# Side-chain requirements for a minibinder against the copper chaperone PCu(A)C

This site on PCu(A)C, a copper chaperone from Xanthomonadaceae, poses a problem of mixed chemistry. Its strands and loops place methionines and other nonpolar side chains beside arginines and carboxylates, so a binder must cover greasy surface without stranding charges. All structures and outcomes here are computed rather than measured, with each effect inferred by comparing predicted interfaces.

Target sequence: MKMHATLLVATTLALASCQQASPPGGHAEATAPSAAPHAEVAPSAPDRPVVQASQAWSRATPPGAVVGGGYLTLRNGADVPDRLVAVESAASARVEIHEMHMEGEVMKMRRLDDGLALPARGTVQLQPSGMHLMFIEPHAPFVVGKPIEATLVFQNAQRVNVQFDVQPMGADAPGNVASPHSMH

Starting binder sequence: PPPPPPPNEWDFPRFPGVTRKEQRELYELYRELKERGVDDETARKIIREIAAYYIYYAKAYYGQ

Backbone model:
């Protein structure tokens, strides 16, 4: 009996490499993102940005208020993570991105210096006692009926212009005021 | 008849880190919410939210 049985073992190794070669190369055509980079990343659909902002609202401020809030819902329509890195507005000296959380029974607020993460295909809701925008030193009071305009700047997606609907100071949700009966 | 105001300023929570003026404005706002028929839990939640904004601003921009 000769040592030729060793040659059969080498043949089985060839099967493993065939599986690796099949799946990835055929689909990843070079026509992919680098061929049309800004059109595919930006909303190439005529009227839909990649990150969609909705239900943007704020509370009216008292005279002399040094801060105002901004709240909205952000939906990341991309298959990759993004980040809200800045908010620009002529309504105030600056806009900061914050989160609020409980430490014991005390609300603590922290500025998000690196911006707000938007998971791939995810939705992030900004609200008064959570993640939110803070308009620092408004140039005028926020008043019902006078929307606050801002531009959202993302790490990857194109800019999005938003109007914050100013609700009465007692408001607790977008398009809704806190009232004795409507919350239930 | 309108809902009664809170008993007095002493029953209203004190927010460390706001000025005396801000503390009184928060109390007046709380009264205003209650007079408009906002339930007490919701009114207090809103006041705590606003107070947190004032406390942040004072610390970040006045070094408090």
């Amino acid at each position: 009996m000769k040592m030729h049985a060793t040659l059969l073992v080498a043949t089985t190794l060839a099967l493993a490499s065939c599986q690796q070669a099949s799946p990835p190369g055929g689909h990843a055509e070079a026509t992919a993102p680098s061929a049309a980079p800004h059109a595919e990343v930006a909303p190439s659909a005529p009227d839909r940005p990649v990150v969609q902002a909705s239900q943007a609202w704020s509370r009216a401020t008292p005279p002399g208020a040094v801060v105002g809030g901004g709240y909205l819902t952000l939906r990341n329509g991309a298959d990759v993570p993004d980040r809200l890195v800045a908010v620009e507005s002529a309504a105030s000296a600056r806009v900061e991105i914050h989160e609020m959380h409980m430490e014991g029974e005390v609300m603590k607020m922290r500025r998000l210096d690196d911006g707000l993460a938007l998971p791939a295909r995810g939705t992030v809701q900004l609200q008064p006692s959570g993640m939110h925008l803070m308009f620092i030193e408004p140039h005028a009071p926020f008043v019902v009926g006078k929307p606050i305009e801002a531009t959202l700047v993302f790490q990857n997606a194109q800019r999005v212009n938003v109007q914050f609907d100013v609700q009465p100071m007692g408001a607790d949700a977008p398009g809704n005021v806190a009232s004795p009966h409507s919350m239930h | 008849p309108p809902p009664p105001p809170p008993p007095n300023e002493w029953d209203f929570p004190r927010f460390p880190g706001v000025t005396r003026k801000e503390q009184r404005e928060l109390y007046e706002l709380y009264r205003e919410l209650k007079e408009r028929g906002v339930d007490d839990e919701t009114a207090r939640k809103i006041i705590r939210e606003i107070a947190a904004y004032y406390i942040y601003y004072a610390k970040a921009y006045y070094g408090q």

The 64-residue binder meets the target mainly through its second helix. Each trial makes replacements in the reference, the best design so far. Replaced residues always belong to the binder, and their contact partners to the target.

## 1. Positions 38, 48 and 61

The first trial makes Val38 to Phe, Arg48 to Tyr and Tyr61 to Trp. Loop residue Val38 has no steady partner, Arg48 grazes target Met107, and Tyr61 hydrogen-bonds to Arg94 and Glu96 while lying against Ile136. Predicted binding is greatly reduced, and no reliable pose emerges. Tryptophan lacks the hydroxyl that can both donate and accept hydrogen bonds, which may contribute.

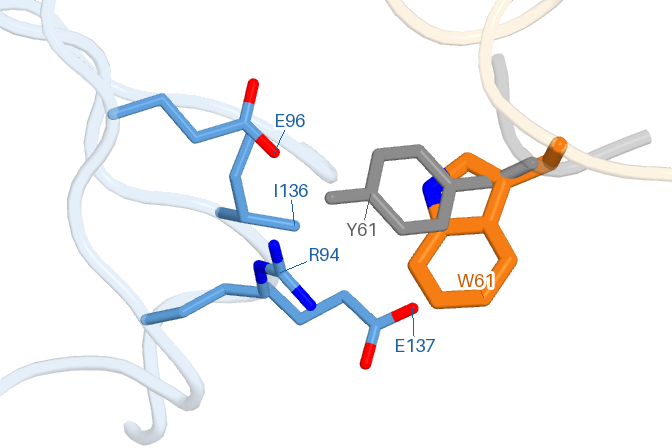
Tyr61 to Trp near Arg94, Glu96 and Ile136, with the old side chain gray, the new one orange and target residues blue. Dashes in these pictures mark polar contacts in a single prediction; the description keeps to bonds found in a majority of the models.

## 2. Positions 37, 57 and 61

Gly37 to Asn, in a non-contacting loop, accompanies Tyr57 to Leu and Tyr61 to Asp. Tyr57 covers target Val66, Val67 and Ile136 and hydrogen-bonds to Glu137. Predicted binding is reduced. Leu57 reaches only Val67 and Met134, and Asp61 has no steady partner, so both are probably too short to replace the tyrosines.

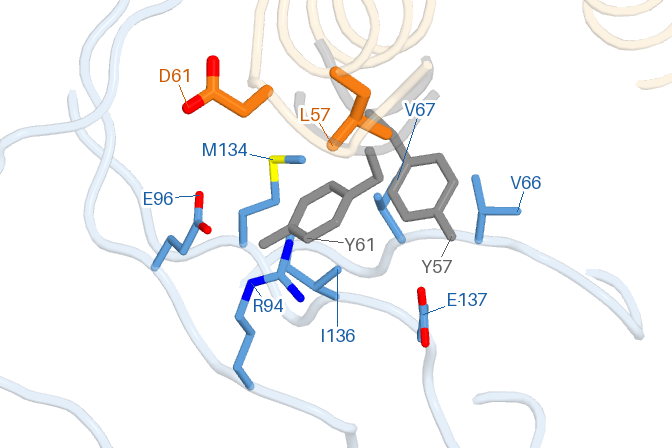
Tyr57 to Leu and Tyr61 to Asp near target Val67, Arg94, Glu96 and Glu137.

## 3. Positions 48, 49 and 53

The replacements are Arg48 to Gln, Glu49 to Met and Tyr53 to Leu. Glu49 forms a salt bridge with target Arg59, while Tyr53 hydrogen-bonds to Tyr71 amid Val67, Met100, Met109, His132 and Met134. The result is a large reduction in predicted binding, without a dependable pose. Lost polar pairing or a poor fit of branched leucine could be responsible.

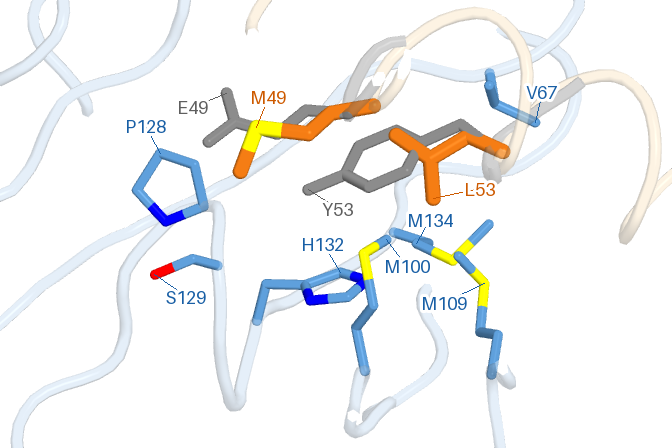
Tyr53 to Leu and Glu49 to Met near target Met100, Met109 and Ser129.

## 4. Positions 45, 46 and 48

This trial combines Lys45 to Glu, Ile46 to Glu and Arg48 to Ala. The old residues brush target Ser129, rest on Gly170 and graze Met107, respectively. Predicted binding is reduced. Yet Glu45 hydrogen-bonds to Ser129, and Glu46 pairs with Arg59 and the Gly170 backbone. Binder Tyr54 leaves Val67, but the contacts do not clearly explain the decline.

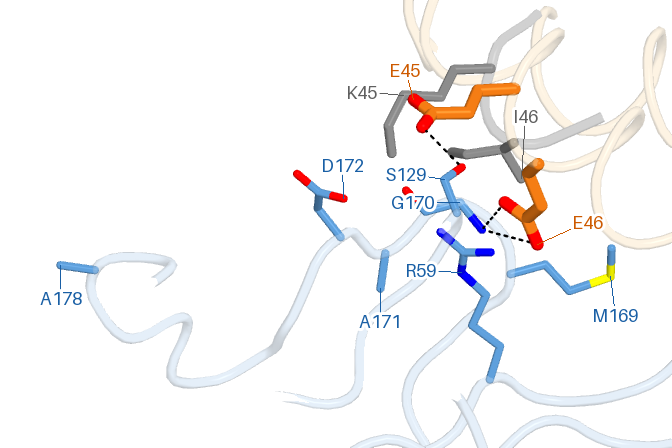
Ile46 to Glu and Lys45 to Glu near target Arg59, Ser129 and Gly170.

## 5. Positions 54, 56 and 57

Three tyrosines change: Tyr54 to Glu, Tyr56 to Phe and Tyr57 to Ile. Tyr54 touches target Val67, Tyr56 hydrogen-bonds to Glu96 and covers His98, Met109 and Met134, and Tyr57 bonds to Glu137. Predicted binding is sharply reduced, and the binder cannot be placed with confidence. Losing two rings and adding charge beside a valine plausibly contribute.

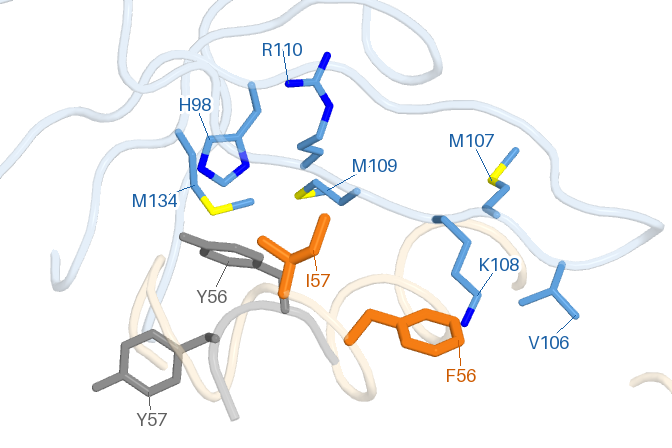
Tyr56 to Phe and Tyr57 to Ile, with target His98, Met109 and Met134.

## 6. Positions 38, 54 and 56

Val38 to Thr joins Tyr54 to Thr and Tyr56 to Gln, replacing the rings on target Val67 and on His98, Met109 and Met134. Predicted binding is much reduced. The pose shifts, Thr54 loses contact, Gln56 keeps only Met109, and binder Tyr61 releases Glu96. Smaller polar side chains seem to cover this surface poorly.

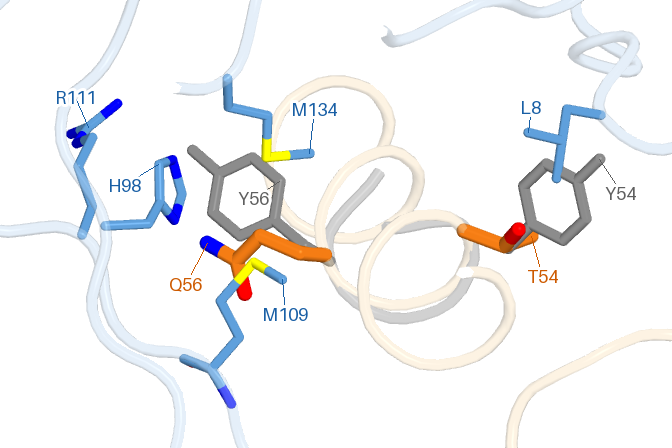
Tyr56 to Gln and Tyr54 to Thr, with target His98, Met109 and Met134.

## 7. Positions 20, 42 and 53

Arg20 to Pro, at a non-contacting first-helix position, comes with Thr42 to Gln and Tyr53 to Met. Thr42 skims target Asp172, and Tyr53 sits among the methionines, bonded to Tyr71. Predicted binding is improved, and this variant becomes the reference. The longer Gln42 hydrogen-bonds to Asp172, while Met53 settles against Gly69, Met109 and Met134. Binder Lys21 also reaches the Pro63 backbone, and Ala52 meets Met107. Flexible methionine may let the helix seat better, although its contribution is not isolated.

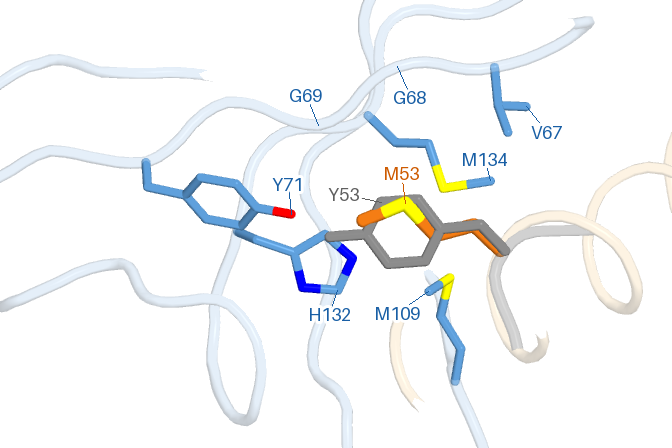
Tyr53 to Met near target Gly69, Tyr71, Met109 and Met134.

## 8. Positions 48, 56 and 62

Next come Arg48 to Lys, Tyr56 to Trp and Tyr62 to Leu. Arg48 only brushes target Glu105 and Met107, Tyr56 bonds to Glu96, and Tyr62 has no steady partner. The combination improves predicted binding and is carried forward. Lys48 lies along Met102 and Met107 and forms a salt bridge with Glu105, apparently suiting both its hydrocarbon stem and its charged tip. Trp56 gives up Glu96 but extends to Arg110 and Arg111. Either could account for the gain.

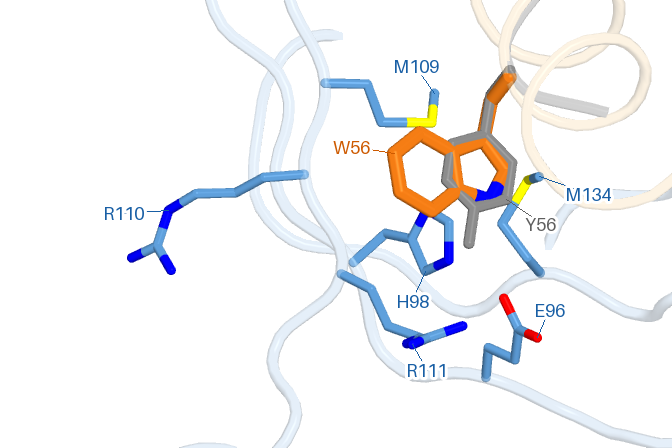
Tyr56 to Trp near target Glu96, His98, Met109 and Arg111.

## 9. Positions 20, 24 and 42

Pro20 to Phe and Arg24 to Leu alter non-contacting positions, while Gln42 to Lys replaces the hydrogen-bond partner of target Asp172. Predicted binding is essentially unchanged, so the reference stands. Lys42 forms a salt bridge with Asp172, suggesting that either polar partner serves.

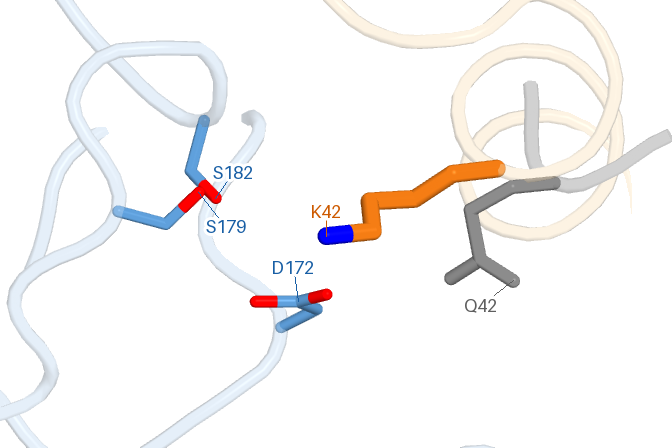
Gln42 to Lys near target Asp172.

## 10. Positions 5, 25 and 48

Here the replacements are Pro5 to Ile, Glu25 to Leu and Lys48 to Arg. Pro5 has no steady partner, Glu25 rests on target Pro62, and Lys48 engages Met102, Met107 and Glu105. Predicted binding is reduced. Leu25 retains Pro62, but the pose shifts and Arg48 holds no steady contact. Positive charge alone seems insufficient at position 48.

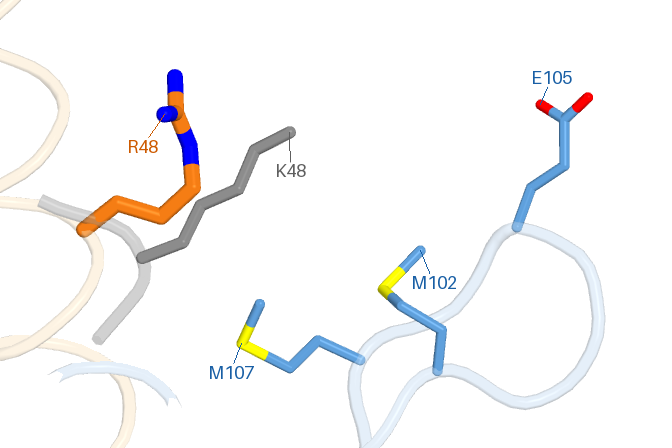
Lys48 to Arg near target Met102, Glu105 and Met107.

## 11. Positions 25, 53 and 61

Glu25 to Ile, beside target Pro62, accompanies Met53 to Arg and Tyr61 to Asp. Met53 contacts Val67, Gly68, Met109 and Met134, and Tyr61 bonds to Arg94 and Glu96. A large reduction in predicted binding follows. In a shifted pose, Arg53 hydrogen-bonds to Tyr71, His132 and the Pro128 backbone but approaches the like-charged Arg59, while Asp61 again finds no partner. Repulsion and lost tyrosine contacts may outweigh the new bonds.

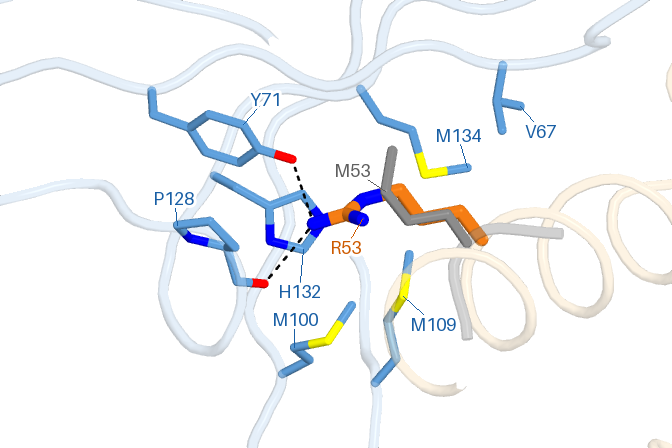
Met53 to Arg near target Tyr71, Pro128, His132 and Met134.

## 12. Positions 25, 57 and 62

Glu25 to Leu, again at target Pro62, joins Tyr57 to His and the non-contacting Leu62 to Tyr. Tyr57 spans Val66, Val67, Ile136 and Glu137. Predicted binding is greatly reduced. His57 preserves the Glu137 hydrogen bond but loses Ile136, and binder Ile50 leaves Met169. The bond alone appears insufficient, though these modest changes hardly explain so large a fall.

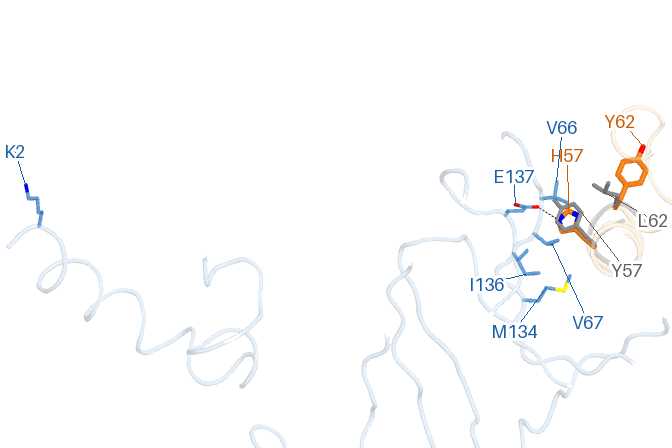
Tyr57 to His and Leu62 to Tyr, with target Val66, Ile136 and Glu137.

## 13. Positions 28, 33 and 49

The trial makes Glu28 to Asp, Leu33 to Gln and Glu49 to Ser. Glu28 has no steady partner, Leu33 grazes target Gly170, and Glu49 pairs with Arg59 and Ser129 but lies near the like-charged Asp172. Predicted binding stays about level, and the reference is kept. Ser49 hydrogen-bonds to Arg59, and Gln33 to the Gly170 backbone. These bonds and relieved repulsion may offset the lost salt bridge.

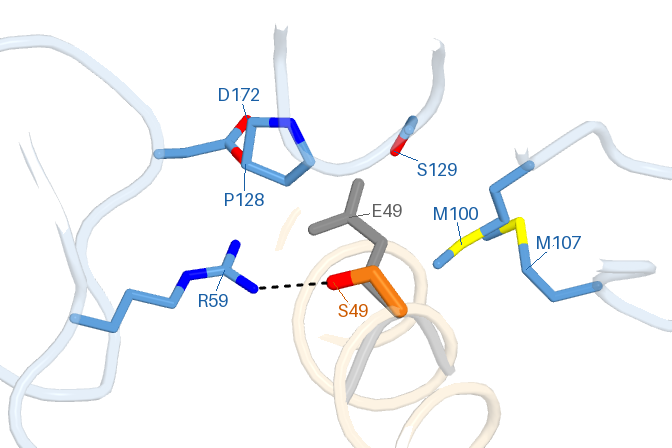
Glu49 to Ser near target Arg59, Ser129 and Asp172.

## 14. Positions 20, 24 and 56

Pro20 to Arg and Arg24 to Lys, both non-contacting, accompany Trp56 to Tyr. Trp56 covers target His98, Met109, Arg110, Arg111 and Met134. Predicted binding is effectively unchanged, leaving the reference in place. Tyr56 trades the arginine contacts for the Glu96 hydrogen bond. Either ring seems adequate, which points toward Lys48 as the source of the gain in trial 8.

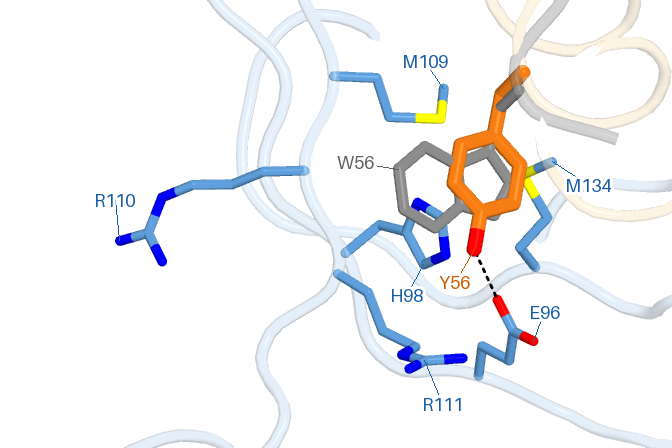
Trp56 to Tyr near target Glu96, His98, Arg110 and Arg111.

## 15. Positions 17, 46 and 56

Gly17 to Ser, in a non-contacting loop, comes with Ile46 to Tyr at target Gly170 and Trp56 to Glu on the His98 and Met109 patch. Predicted binding is reduced. Tyr46 adds Arg59 and Met169, but Glu56 keeps only His98 and Met109, and the pose shifts. As with glutamine, losing the ring at position 56 is a likely cost.

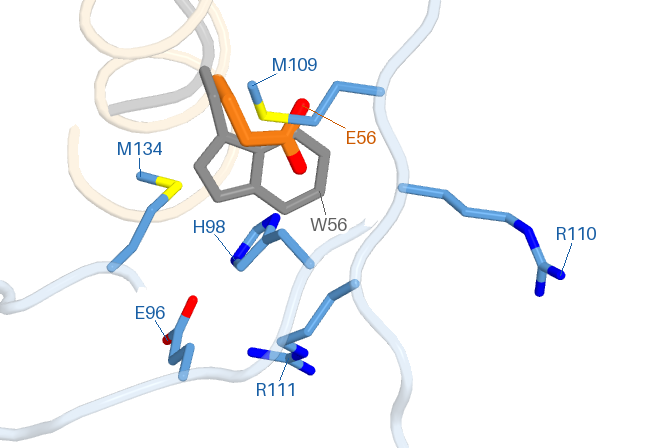
Trp56 to Glu near target Glu96, His98, Met109 and Met134.

## 16. Positions 24, 46 and 57

The replacements are Arg24 to Gln, Ile46 to Val and Tyr57 to Met. Arg24 has no steady partner, Ile46 rests on target Gly170, and Tyr57 bonds to Glu137. Predicted binding is steeply reduced. Met57 retains nonpolar contacts but loses Glu137, and the shifted binder releases Pro62, Pro63 and its Lys48 contact with Met107. Nonpolar packing alone appears inadequate at position 57.

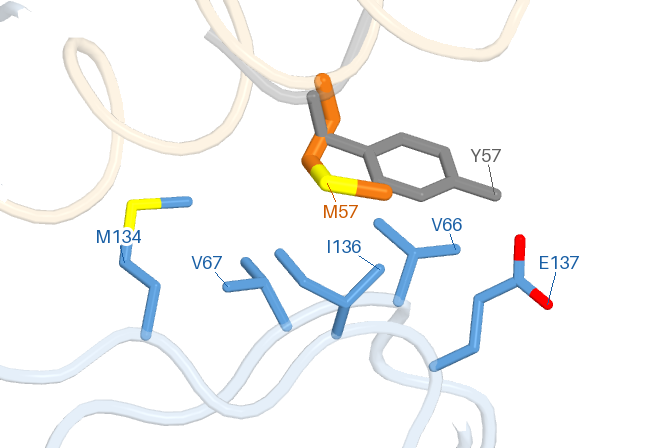
Tyr57 to Met near target Val66, Val67, Ile136 and Glu137.

## 17. Positions 16, 49 and 57

Pro16 to Met, in a non-contacting loop, joins Glu49 to Ile and Tyr57 to Met, replacing the partners of target Arg59 and Glu137. Predicted binding is far reduced. The pose shifts, Ile49 touches only Met100 and Pro128, and Met57 again misses Glu137. The recurring Met57 is the likelier cause, though isoleucine, unlike serine, cannot hydrogen-bond to Arg59.

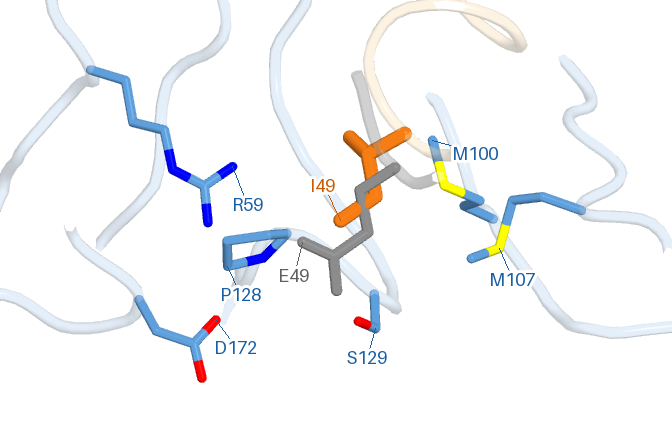
Glu49 to Ile near target Arg59, Met100 and Pro128.

## The resulting design

The best design is that of trial 8, carrying Arg20 to Pro, Thr42 to Gln, Arg48 to Lys, Tyr53 to Met, Tyr56 to Trp and Tyr62 to Leu. Its interface is confidently modelled, and predicted binding is greatly improved over the start.

Final binder sequence: PPPPPPPNEWDFPRFPGVTPKEQRELYELYRELKERGVDDEQARKIIKEIAAMYIWYAKAYLGQ

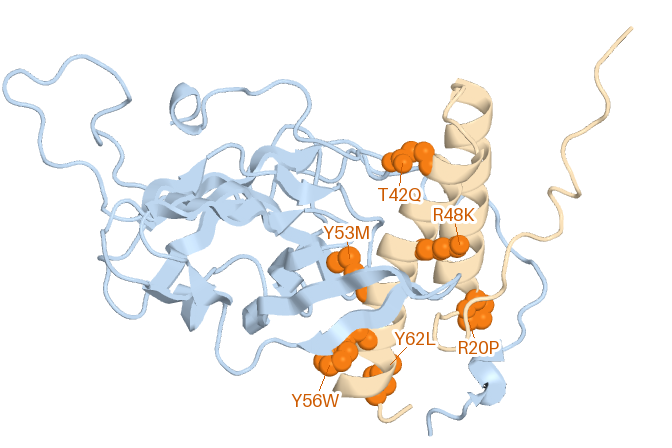
The whole final complex, with the target pale blue, the binder pale orange and side chains that differ from the start as orange spheres.

## What the target wants from a binder

The predictions favor an interface carried by the second helix, although grouped replacements make each preference an inference. Binder position 53 suits flexible, nonpolar methionine against target Met109 and Met134, and position 56 suits tryptophan or tyrosine over His98. Tyrosines at 57 and 61 combine packing with hydrogen bonds, the first to Glu137 and the second to Arg94 and Glu96. Tyr54 and Ile46 are best retained.

Around this core, the predictions favor lysine at binder position 48 for target Glu105 and its neighboring methionines, glutamate or serine at 49 for Arg59, and glutamine or lysine at 42 for Asp172. They disfavor arginine at 48 or 53, nonpolar residues at 49, non-aromatic polar residues at 56, and every tested substitute for Tyr57 or Tyr61.